The target is a MoaD/ThiS family protein from Bacteroidota.

Target sequence: MQLTIKYFGPLTDITGCREERFEFEKGKTVSELLIALHGKYPELAEQKFKVAHNRELAEGNTRVTSTEIGLLPPFAGG

Starting nanobody, numbered sequentially along the chain: QVQLAETGGGLVQPGGARTLSCAASESLSSFVAVGWYRQAPGKPRELVAEIIGDVPGGYGDSLKGRFTISRDNAANTVNLQMNNLAPEDTALYYCNAVYETGRRIEEYWGQGTQVTVSS

Structure prediction before any mutation:
């Protein structure tokens, strides 16, 4: 499936884009998605952020079943 | 319901400057992100600048160096200072706020304010 991944704030300095289309296997977990993203953007591994899946905060074991993914850095200079 | 209201749009000459303002019905400091987007005719809406928590940023602002975002906590507004405007900056400019409620992410948009940079 093709995800639409949005990067917020300083994460855009790492990815060079606000939003991108990213091919990913439906039903894999958020943790597996992050591994794939770390492969493309190694500096993401050094950043703290939350993952939103279909407009809800997700945990590593959440299965990716919607195309909407957001990476949101923490508040107040995390 | 969060309500966002943009002001400051209008007609401007090339090379000119303009400040857009976004007023909110809730405290802007409680949002995950607040920012400005724009949409030119026939183009997708694009991020111009945003504030995450208290940290301003966004690739629009960092790419051009002409636009500066700031938050005025006393007035409860998010402002976009635009300098050295060019015809390609002509667009409908939208205020956006992202709010976290429990585990849900809610997004709110204003109605937009038109900025037209003519000849």
């Amino acid at each position: 499936m093709q995800l639409t991944i949005k990067y917020f704030g300083p994460l855009t300095d790492i990815t060079g884009c606000r939003e991108e289309r990213f091919e990913f296997e439906k039903g894999k977990t958020v943790s597996e998605l992050l591994i794939a993203l770390h492969g493309k953007y190694p500096e993401l591994a050094e950043q703290k952020f939350k993952v939103a899946h279909n407009r809800e905060l997700a945990e590593g074991n959440t299965r990716v079943t919607s195309t909407e993914i957001g990476l949101l850095p923490p508040f107040a200079g995390g | 319901q969060v309500q966002l209201a943009e002001t400051g749009g209008g007609l401007v000459q090339p090379g000119g400057a303009r400040t857009l303002s976004c007023a909110a019905s809730e405290s802007l400091s409680s949002f995950v992100a607040v920012g400005w987007y724009r949409q030119a005719p026939g183009k997708p809406r694009e991020l111009v600048a945003e504030i995450i928590g208290d940290v301003p940023g966004g690739y629009g602002d960092s790419l051009k160096g002409r636009f500066t975002i700031s938050r005025d906590n006393a007035a409860n507004t998010v402002n976009l200072q635009m300098n050295n405007l060019a015809p390609e900056d002509t667009a409908l400019y939208y205020c956006n706020a992202v709010y976290e409620t429990g585990r849900r992410i809610e997004e709110y948009w204003g109605q937009g304010t038109q900025v037209t940079v003519s000849s």

All structures and binding effects described here were predicted by computer, and none was measured.

## Trial 1: CDR2 and CDR3

With G58N+Y59F+E100D+R104K written as G58→N + Y59→F + E100→D + R104→K, the binder was predicted to grip the target far worse than the starting design did. In CDR3, the binder's E100 had formed a salt bridge with target K50 and rested against target L57. Its G58 had only grazed target T12, its R104 had brushed target R55 and E56, and its Y59 had made no steady contact.

The mutant could not be placed on the target with confidence. Aspartate keeps glutamate's charge with a shorter reach, which may have mattered, but no single mutation could be blamed. The starting design was kept.

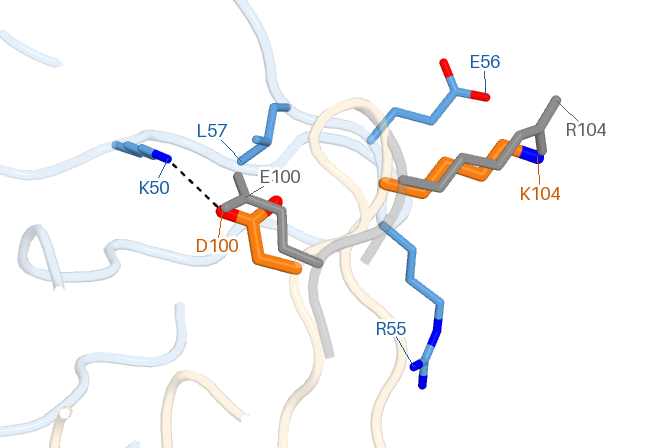
E100→D and R104→K near target K50, R55, E56 and L57, with old side chains in gray, new ones in orange and target residues in blue. The close-ups each come from a single predicted structure, whose polar contacts are dashed; a bond that most other predictions lack is treated as absent in the text.

## Trial 2: Position 100

E100→M left the binder no more or less sticky toward the target in the prediction. Methionine gave up the salt bridge to target K50, kept the packing on target L57 and reached target F75, while the binder's E107 picked up a salt bridge with target K6. The gains may simply have offset the loss. The mutation was not carried forward.

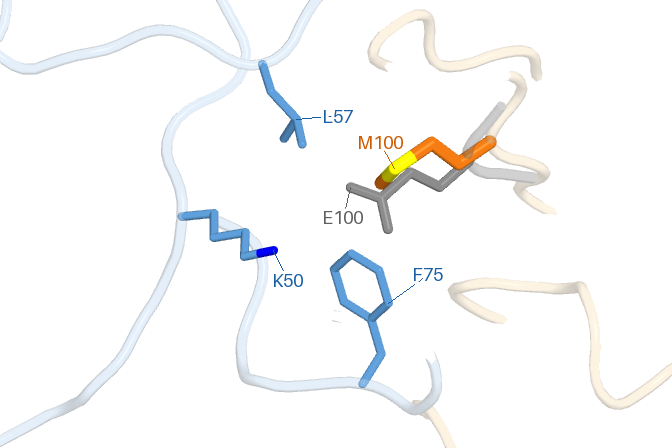
E100→M with target K50, L57 and F75.

## Trial 3: Position 107

With E107→D, the binder likely ranked alongside the best design so far, still the starting one. Glutamate at this CDR3 position had hardly touched target R55, whereas aspartate formed a salt bridge with it. Exposed charge pairs often add little, because both partners give up contact with water to form them. E107 stayed.

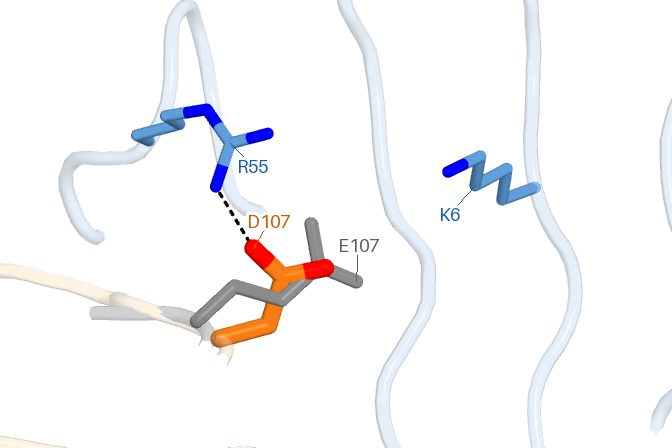
E107→D with target K6 and R55.

## Trial 4: CDR2 and CDR3

Upon I52→V + V55→Y + G58→V + V98→I, the modelled complex became more favorable. In CDR2, V52 covered target F8, G9 and P73 just as isoleucine had. The binder's position 55, previously without a steady contact, now laid a tyrosine against target P10 and P73, and V58 packed on target G9 where glycine had only grazed T12. In CDR3, I98 turned a marginal touch on target F8 into packing, and the unchanged I105 reached target L72.

Proline rings, a phenylalanine and a glycine's uncovered backbone all offer surfaces for nonpolar side chains. Fuller coverage of this patch plausibly explained the gain, although the credit belonged to the group. All four mutations were carried forward.

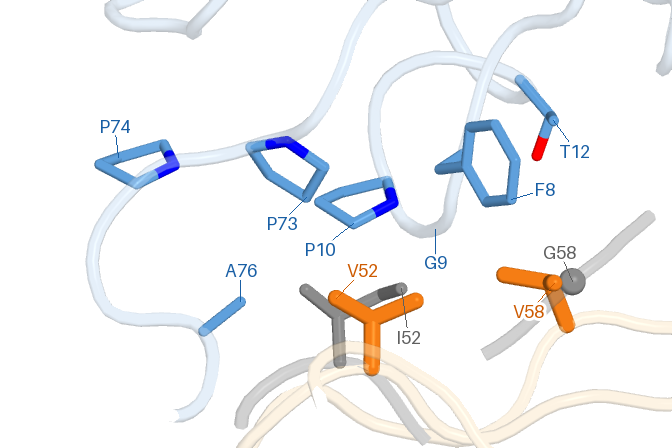
I52→V and G58→V with target F8, G9, P10, T12, P73 and P74.

## Trial 5: CDR2 and CDR3

Y55→I + G102→Y + R103→T + I105→V pushed predicted binding downward, and no reliable pose emerged. The binder's Y55 had lain on target P10 and P73, and its G102 had just brushed target L57. Its R103 had hydrogen-bonded to the backbone of target L57, packed on that residue and formed a salt bridge with target E59. Its I105 had made a backbone hydrogen bond with target R55 and packed on R55, L57 and L72.

Threonine cannot replace arginine's charge, valine fills less space than isoleucine, and replacing glycine restricts a loop. Any of these could have contributed, and the set was dropped.

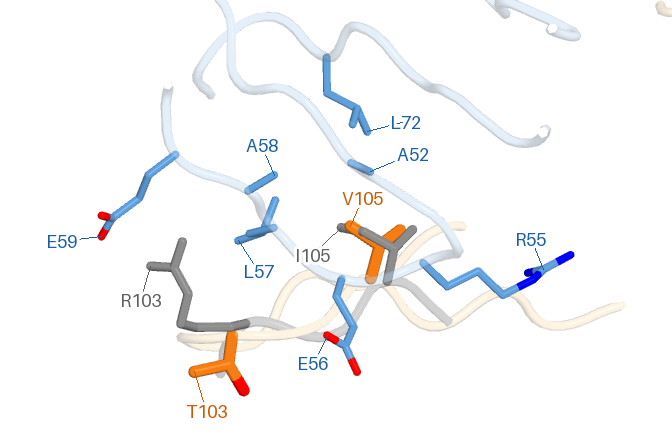
I105→V and R103→T with target R55, L57, E59 and L72.

## Trial 6: Position 28

Compared with the best design so far, L28→I was computed to be neutral for binding. Neither side chain at this CDR1 position made steady contact with the target, so there was little to gain. The binder's I105 lost its packing on target L72, with no evident cost. L28 stayed.

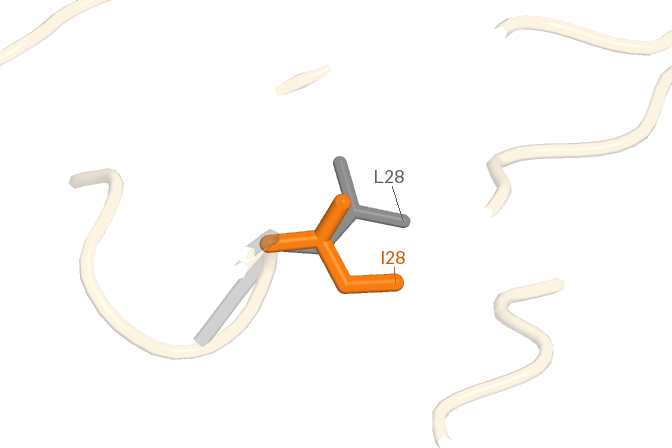
L28→I, with no target residue close enough to be drawn.

## Trial 7: Position 105

With I105→L, the binder was predicted to grip the target better. Leucine preserved the backbone hydrogen bond with target R55 and the packing on target L57 and L72, but it no longer packed on R55. The binder's E100 also lost its salt bridge with target K50.

The contacts alone did not explain the improvement. Leucine branches one carbon farther from the backbone than isoleucine and may have fitted better against the target's leucines. L105 was carried forward.

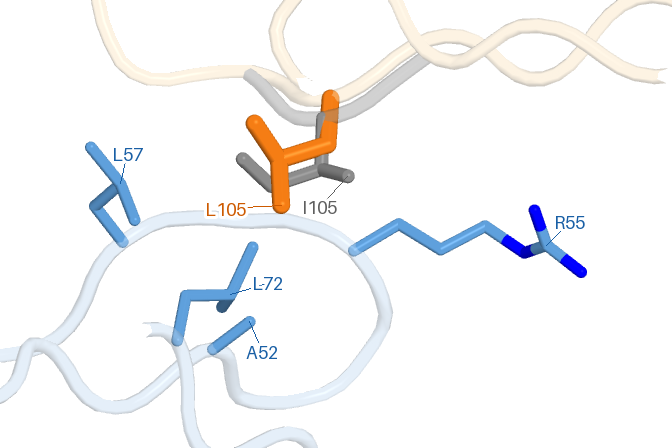
I105→L with target A52, R55, L57 and L72.

## Trial 8: Position 55

Y55→S made the binder neither more nor less sticky, according to the prediction. In the best design so far, tyrosine packed on target P10, P73 and P74 and hydrogen-bonded to the P74 backbone. Serine retained only the P10 contact. Nearby, the binder's V58 gained target P10 and its V52 lost target G9.

Losing so much contact at no clear cost suggested that the tyrosine was less important than it looked. Since serine offered no gain, Y55 stayed.

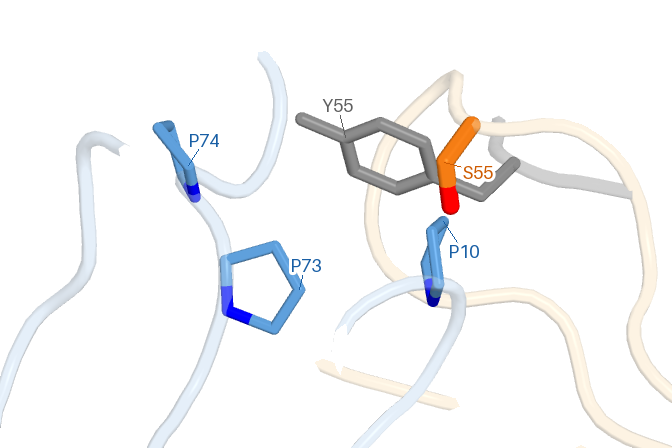
Y55→S with target P10, P73 and P74.

## Trial 9: Position 100

With E100→M, the binder this time likely ranked above the best design so far. By now the glutamate had no salt bridge and only skimmed target L57 and F75, whereas methionine packed on L57. The binder's V58 gained packing on target T12 and its L105 on target R55, while its R103 lost a hydrogen bond to the target L57 backbone.

In trial 2, this mutation had sacrificed a charge pair. Here it replaced an unpaired charge beside nonpolar residues, which may explain the different result and shows why a mutation can be worth retesting on a changed design. M100 was carried forward.

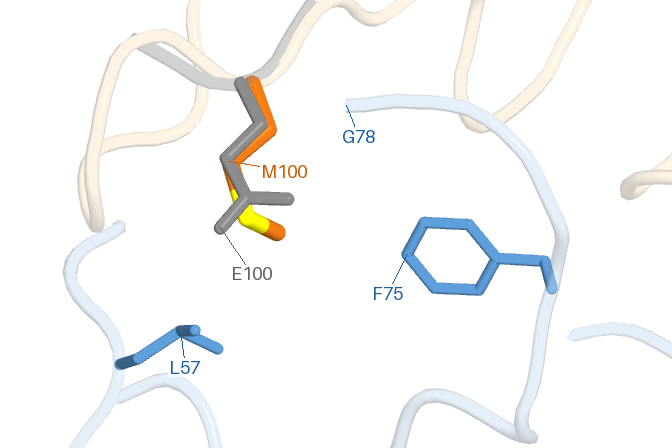
E100→M with target L57, F75 and G78.

## Trial 10: CDR2 and CDR3

Upon V52→I + G53→L + Y55→L + I98→Y, the modelled complex became far less favorable and had no dependable pose. The binder's V52 and I98 had both packed on target F8, with V52 also covering G9 and P73. Its Y55 had lain across the target's prolines, and its G53 had made no steady contact.

Isoleucine at 52 had been accommodated in the starting design, and position 55 had tolerated serine. Crowding by Y98 or a loop distorted by L53 therefore seemed likelier causes, though neither was tested alone. None of the mutations was kept.

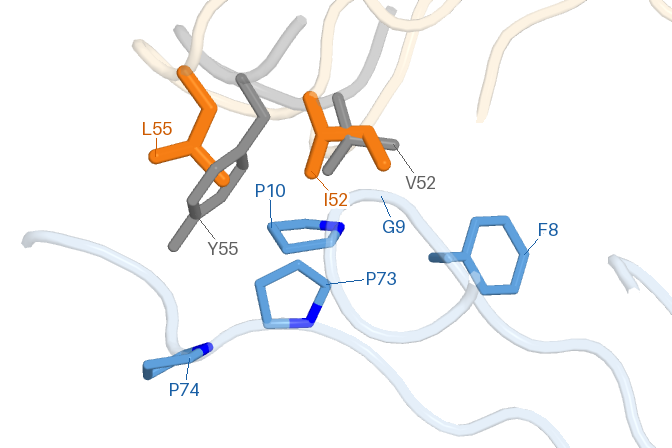
V52→I and Y55→L with target F8, G9, P10, P73 and P74.

## Trial 11: Position 104

R104→K moved predicted binding neither up nor down. The CDR3 arginine had by now formed a salt bridge with target E56, while lysine only brushed target R55 and E56. The binder's R103 regained its hydrogen bond to the target L57 backbone. The E56 pairing thus appeared dispensable, at least while the positive charge remained. R104 stayed.

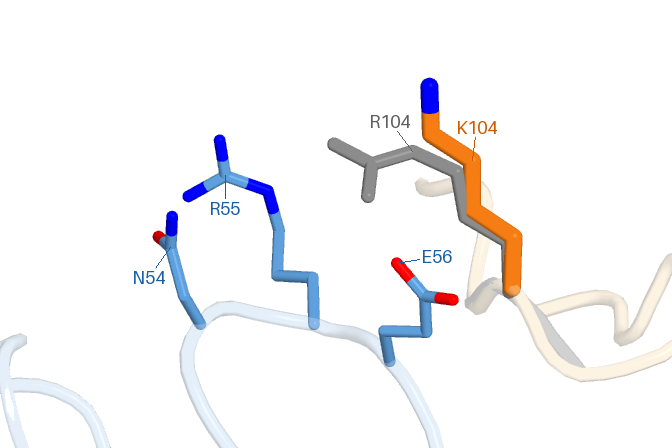
R104→K with target N54, R55 and E56.

## Trial 12: Position 52

Against the best design so far, V52→S was computed to be negative for binding. Valine had packed on target F8, G9 and P73, all of which serine hardly reached, and the binder's Y55 lost both its packing and its hydrogen bond at target P74. Gains in CDR3, where L105 met target A52 and R103 added a hydrogen bond to the target L57 backbone, did not compensate.

Both valine and isoleucine had covered this patch, so a small polar side chain probably left it underfilled. V52 stayed.

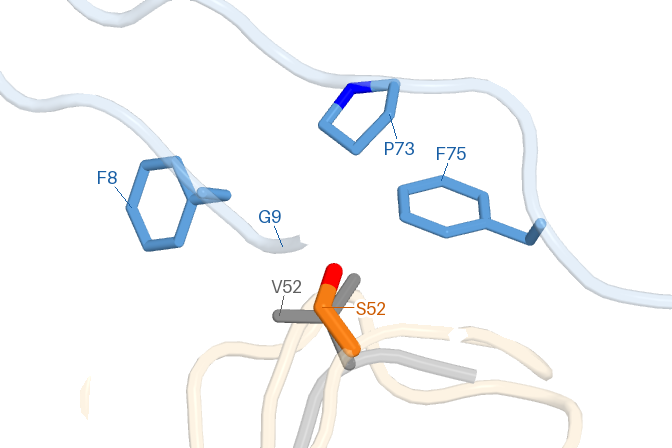
V52→S with target F8, G9, P73 and F75.

## Trial 13: Across the CDRs

With V32→T + V58→F + R103→W + R104→Y, the binder was predicted to grip the target far worse, and its position on the target became uncertain. In CDR1, V32 had packed on target F75, and in CDR2, V58 had packed on target G9 and T12. The binder's R103 had held target L57 and paired with target E59, while its R104 had paired with target E56.

The set removed both positive charges facing those glutamates, put a hydroxyl beside a phenyl ring and added considerable bulk. These effects could not be separated, and the set was dropped.

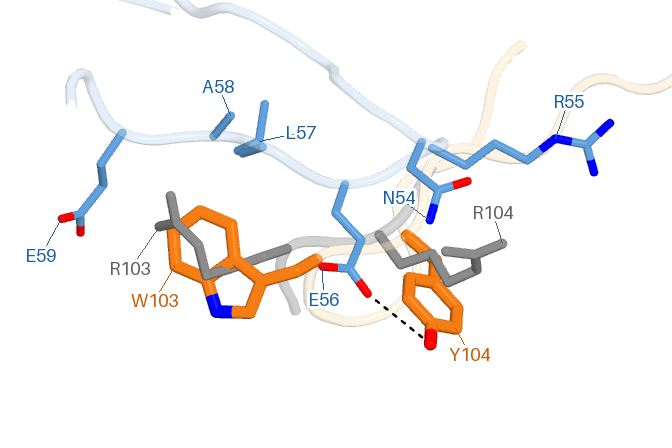
R103→W and R104→Y with target R55, E56, L57 and E59.

## Trial 14: Position 107

E107→Y rendered the binder stickier toward the target in the prediction. The glutamate, which now formed a salt bridge with target R55, gave way to a ring that packed on the same residue.

Arginine offers a flat, charged end and a nonpolar stem, both of which can lie against an aromatic ring. Since aspartate's salt bridge had brought no gain in trial 3, covering R55 seemed more valuable than pairing with its charge. Y107 was carried forward.

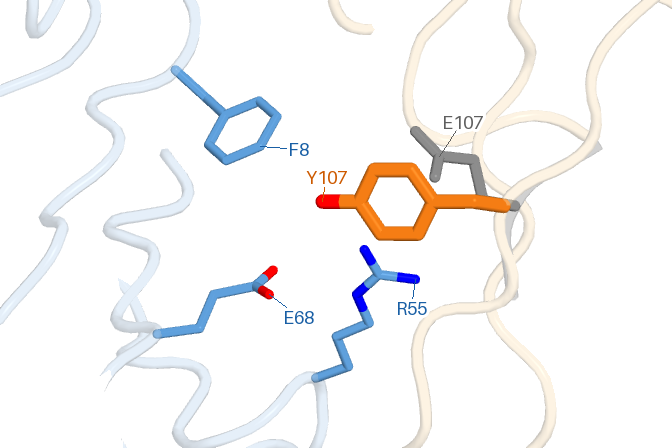
E107→Y with target F8, R55 and E68.

## Trial 15: Position 55

With Y55→W, the binder likely ranked level with the best design so far. Tryptophan kept the packing on target P10 and P73 and the hydrogen bond to the target P74 backbone, but no longer packed on P74. Together with the serine result, this suggested a position tolerant of very different sizes. Y55 stayed.

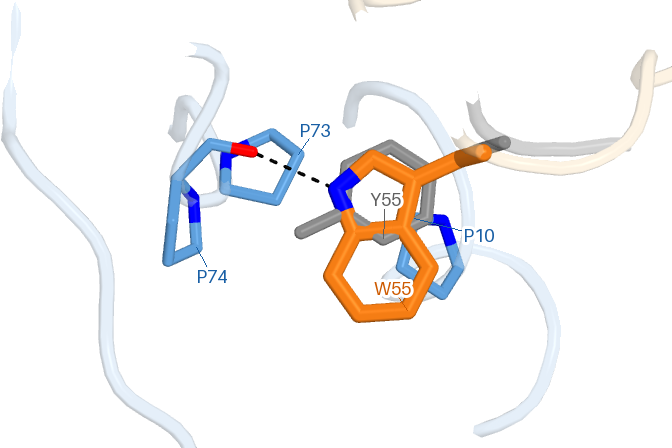
Y55→W with target P10, P73 and P74.

## Trial 16: Position 50

Upon E50→Y, the modelled complex became far less favorable. This CDR2 glutamate had packed on target F8 and formed a salt bridge with target R18. Tyrosine kept the F8 contact and hydrogen-bonded to the target G9 backbone, while the binder's D61 took over the pairing with R18. However, the binder's V52 lost its packing on target F8, G9 and P73.

The larger ring probably displaced V52 from its patch, and the substitute salt bridge may have been a poor replacement. As in trial 12, weaker predicted binding accompanied the loss of packing at position 52. E50 stayed.

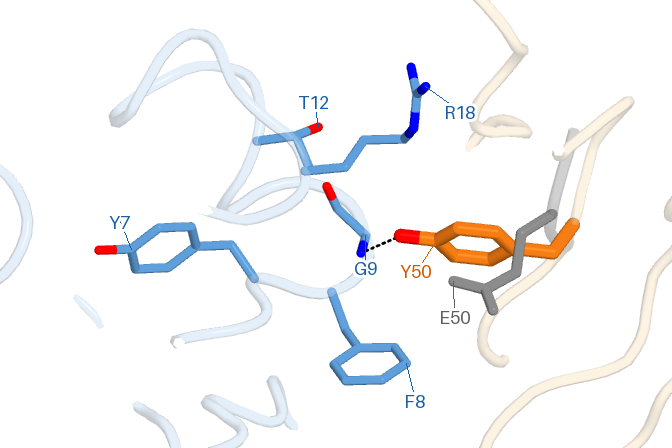
E50→Y with target F8, G9, T12 and R18.

## Trial 17: Position 54

D54→A left predicted binding about where it was. Neither aspartate nor alanine at this CDR2 position touched the target steadily, so removing the charge apparently had little to act on. D54 stayed.

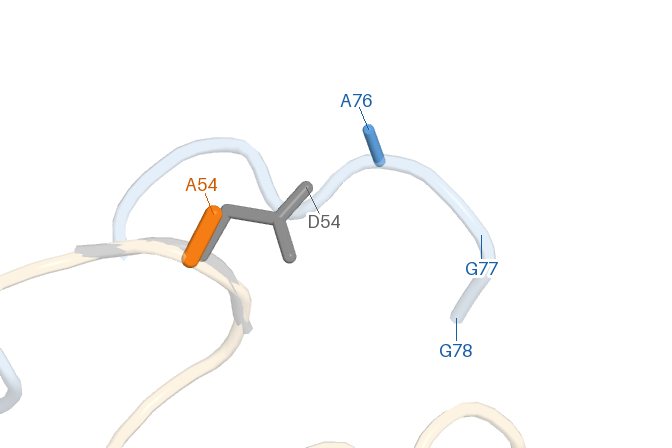
D54→A with target A76, G77 and G78.

## Trial 18: Position 58

Relative to the best design so far, V58→T was computed to be flat for binding. Threonine has nearly the shape of valine and packed on target G9 in its place, suggesting that the site tolerated a hydroxyl. The binder's R103 gained a hydrogen bond to the target L57 backbone, and its E50 lost packing on target F8. V58 stayed.

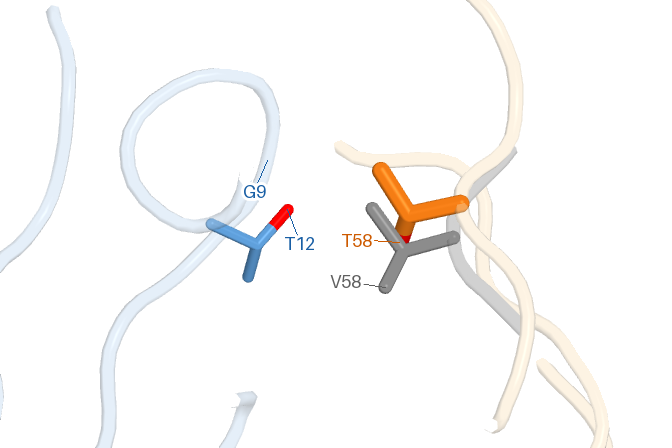
V58→T with target G9 and T12.

## The resulting design

The best design overall came from trial 14 and carried I52→V + V55→Y + G58→V + V98→I + E100→M + I105→L + E107→Y. It was predicted to bind far better than the starting nanobody, with a confidently modelled interface.

Final sequence: QVQLAETGGGLVQPGGARTLSCAASESLSSFVAVGWYRQAPGKPRELVAEIVGDYPGVYGDSLKGRFTISRDNAANTVNLQMNNLAPEDTALYYCNAIYMTGRRLEYYWGQGTQVTVSS

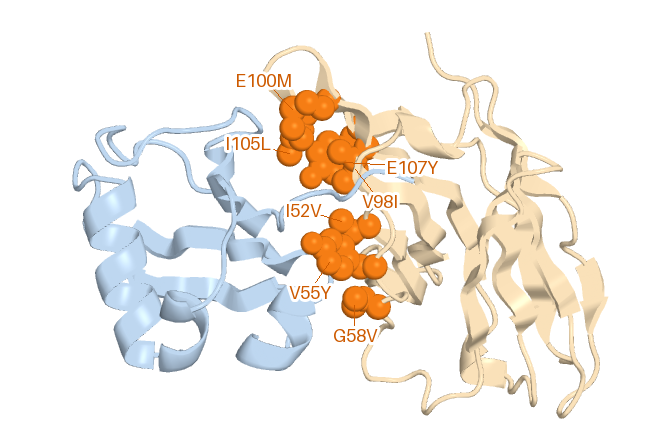
The whole final complex, with the target in pale blue, the binder in pale orange and side chains that differ from the start as orange spheres.

## What the target wants from a binder

The predictions favored nonpolar coverage of target F8, G9, P73 and F75. A branched hydrophobic side chain at binder position 52 appeared central, with V32 on target F75 and I98 on target F8 around it. Beside these, binder position 50 favored glutamate, paired with target R18, over tyrosine. Position 58 accepted valine or threonine, and position 55 accepted serine, tyrosine or tryptophan.

Along target R55 to E59, the favored designs held backbone hydrogen bonds from binder R103 and L105, and a salt bridge from R103 to target E59. The predictions preferred leucine at binder position 105 against target L72, tyrosine at 107 against target R55, and methionine at 100 against target L57 once the glutamate there had lost its partner.

They argued against a small polar residue at binder position 52 and a bulky ring at 50. Replacing R103, or the glycines at 53 and 102, also looked risky, though these were changed only in groups. Extra contacts or salt bridges were no guarantee of better predicted binding, and the safest changes preserved the packing on the target's F8 patch.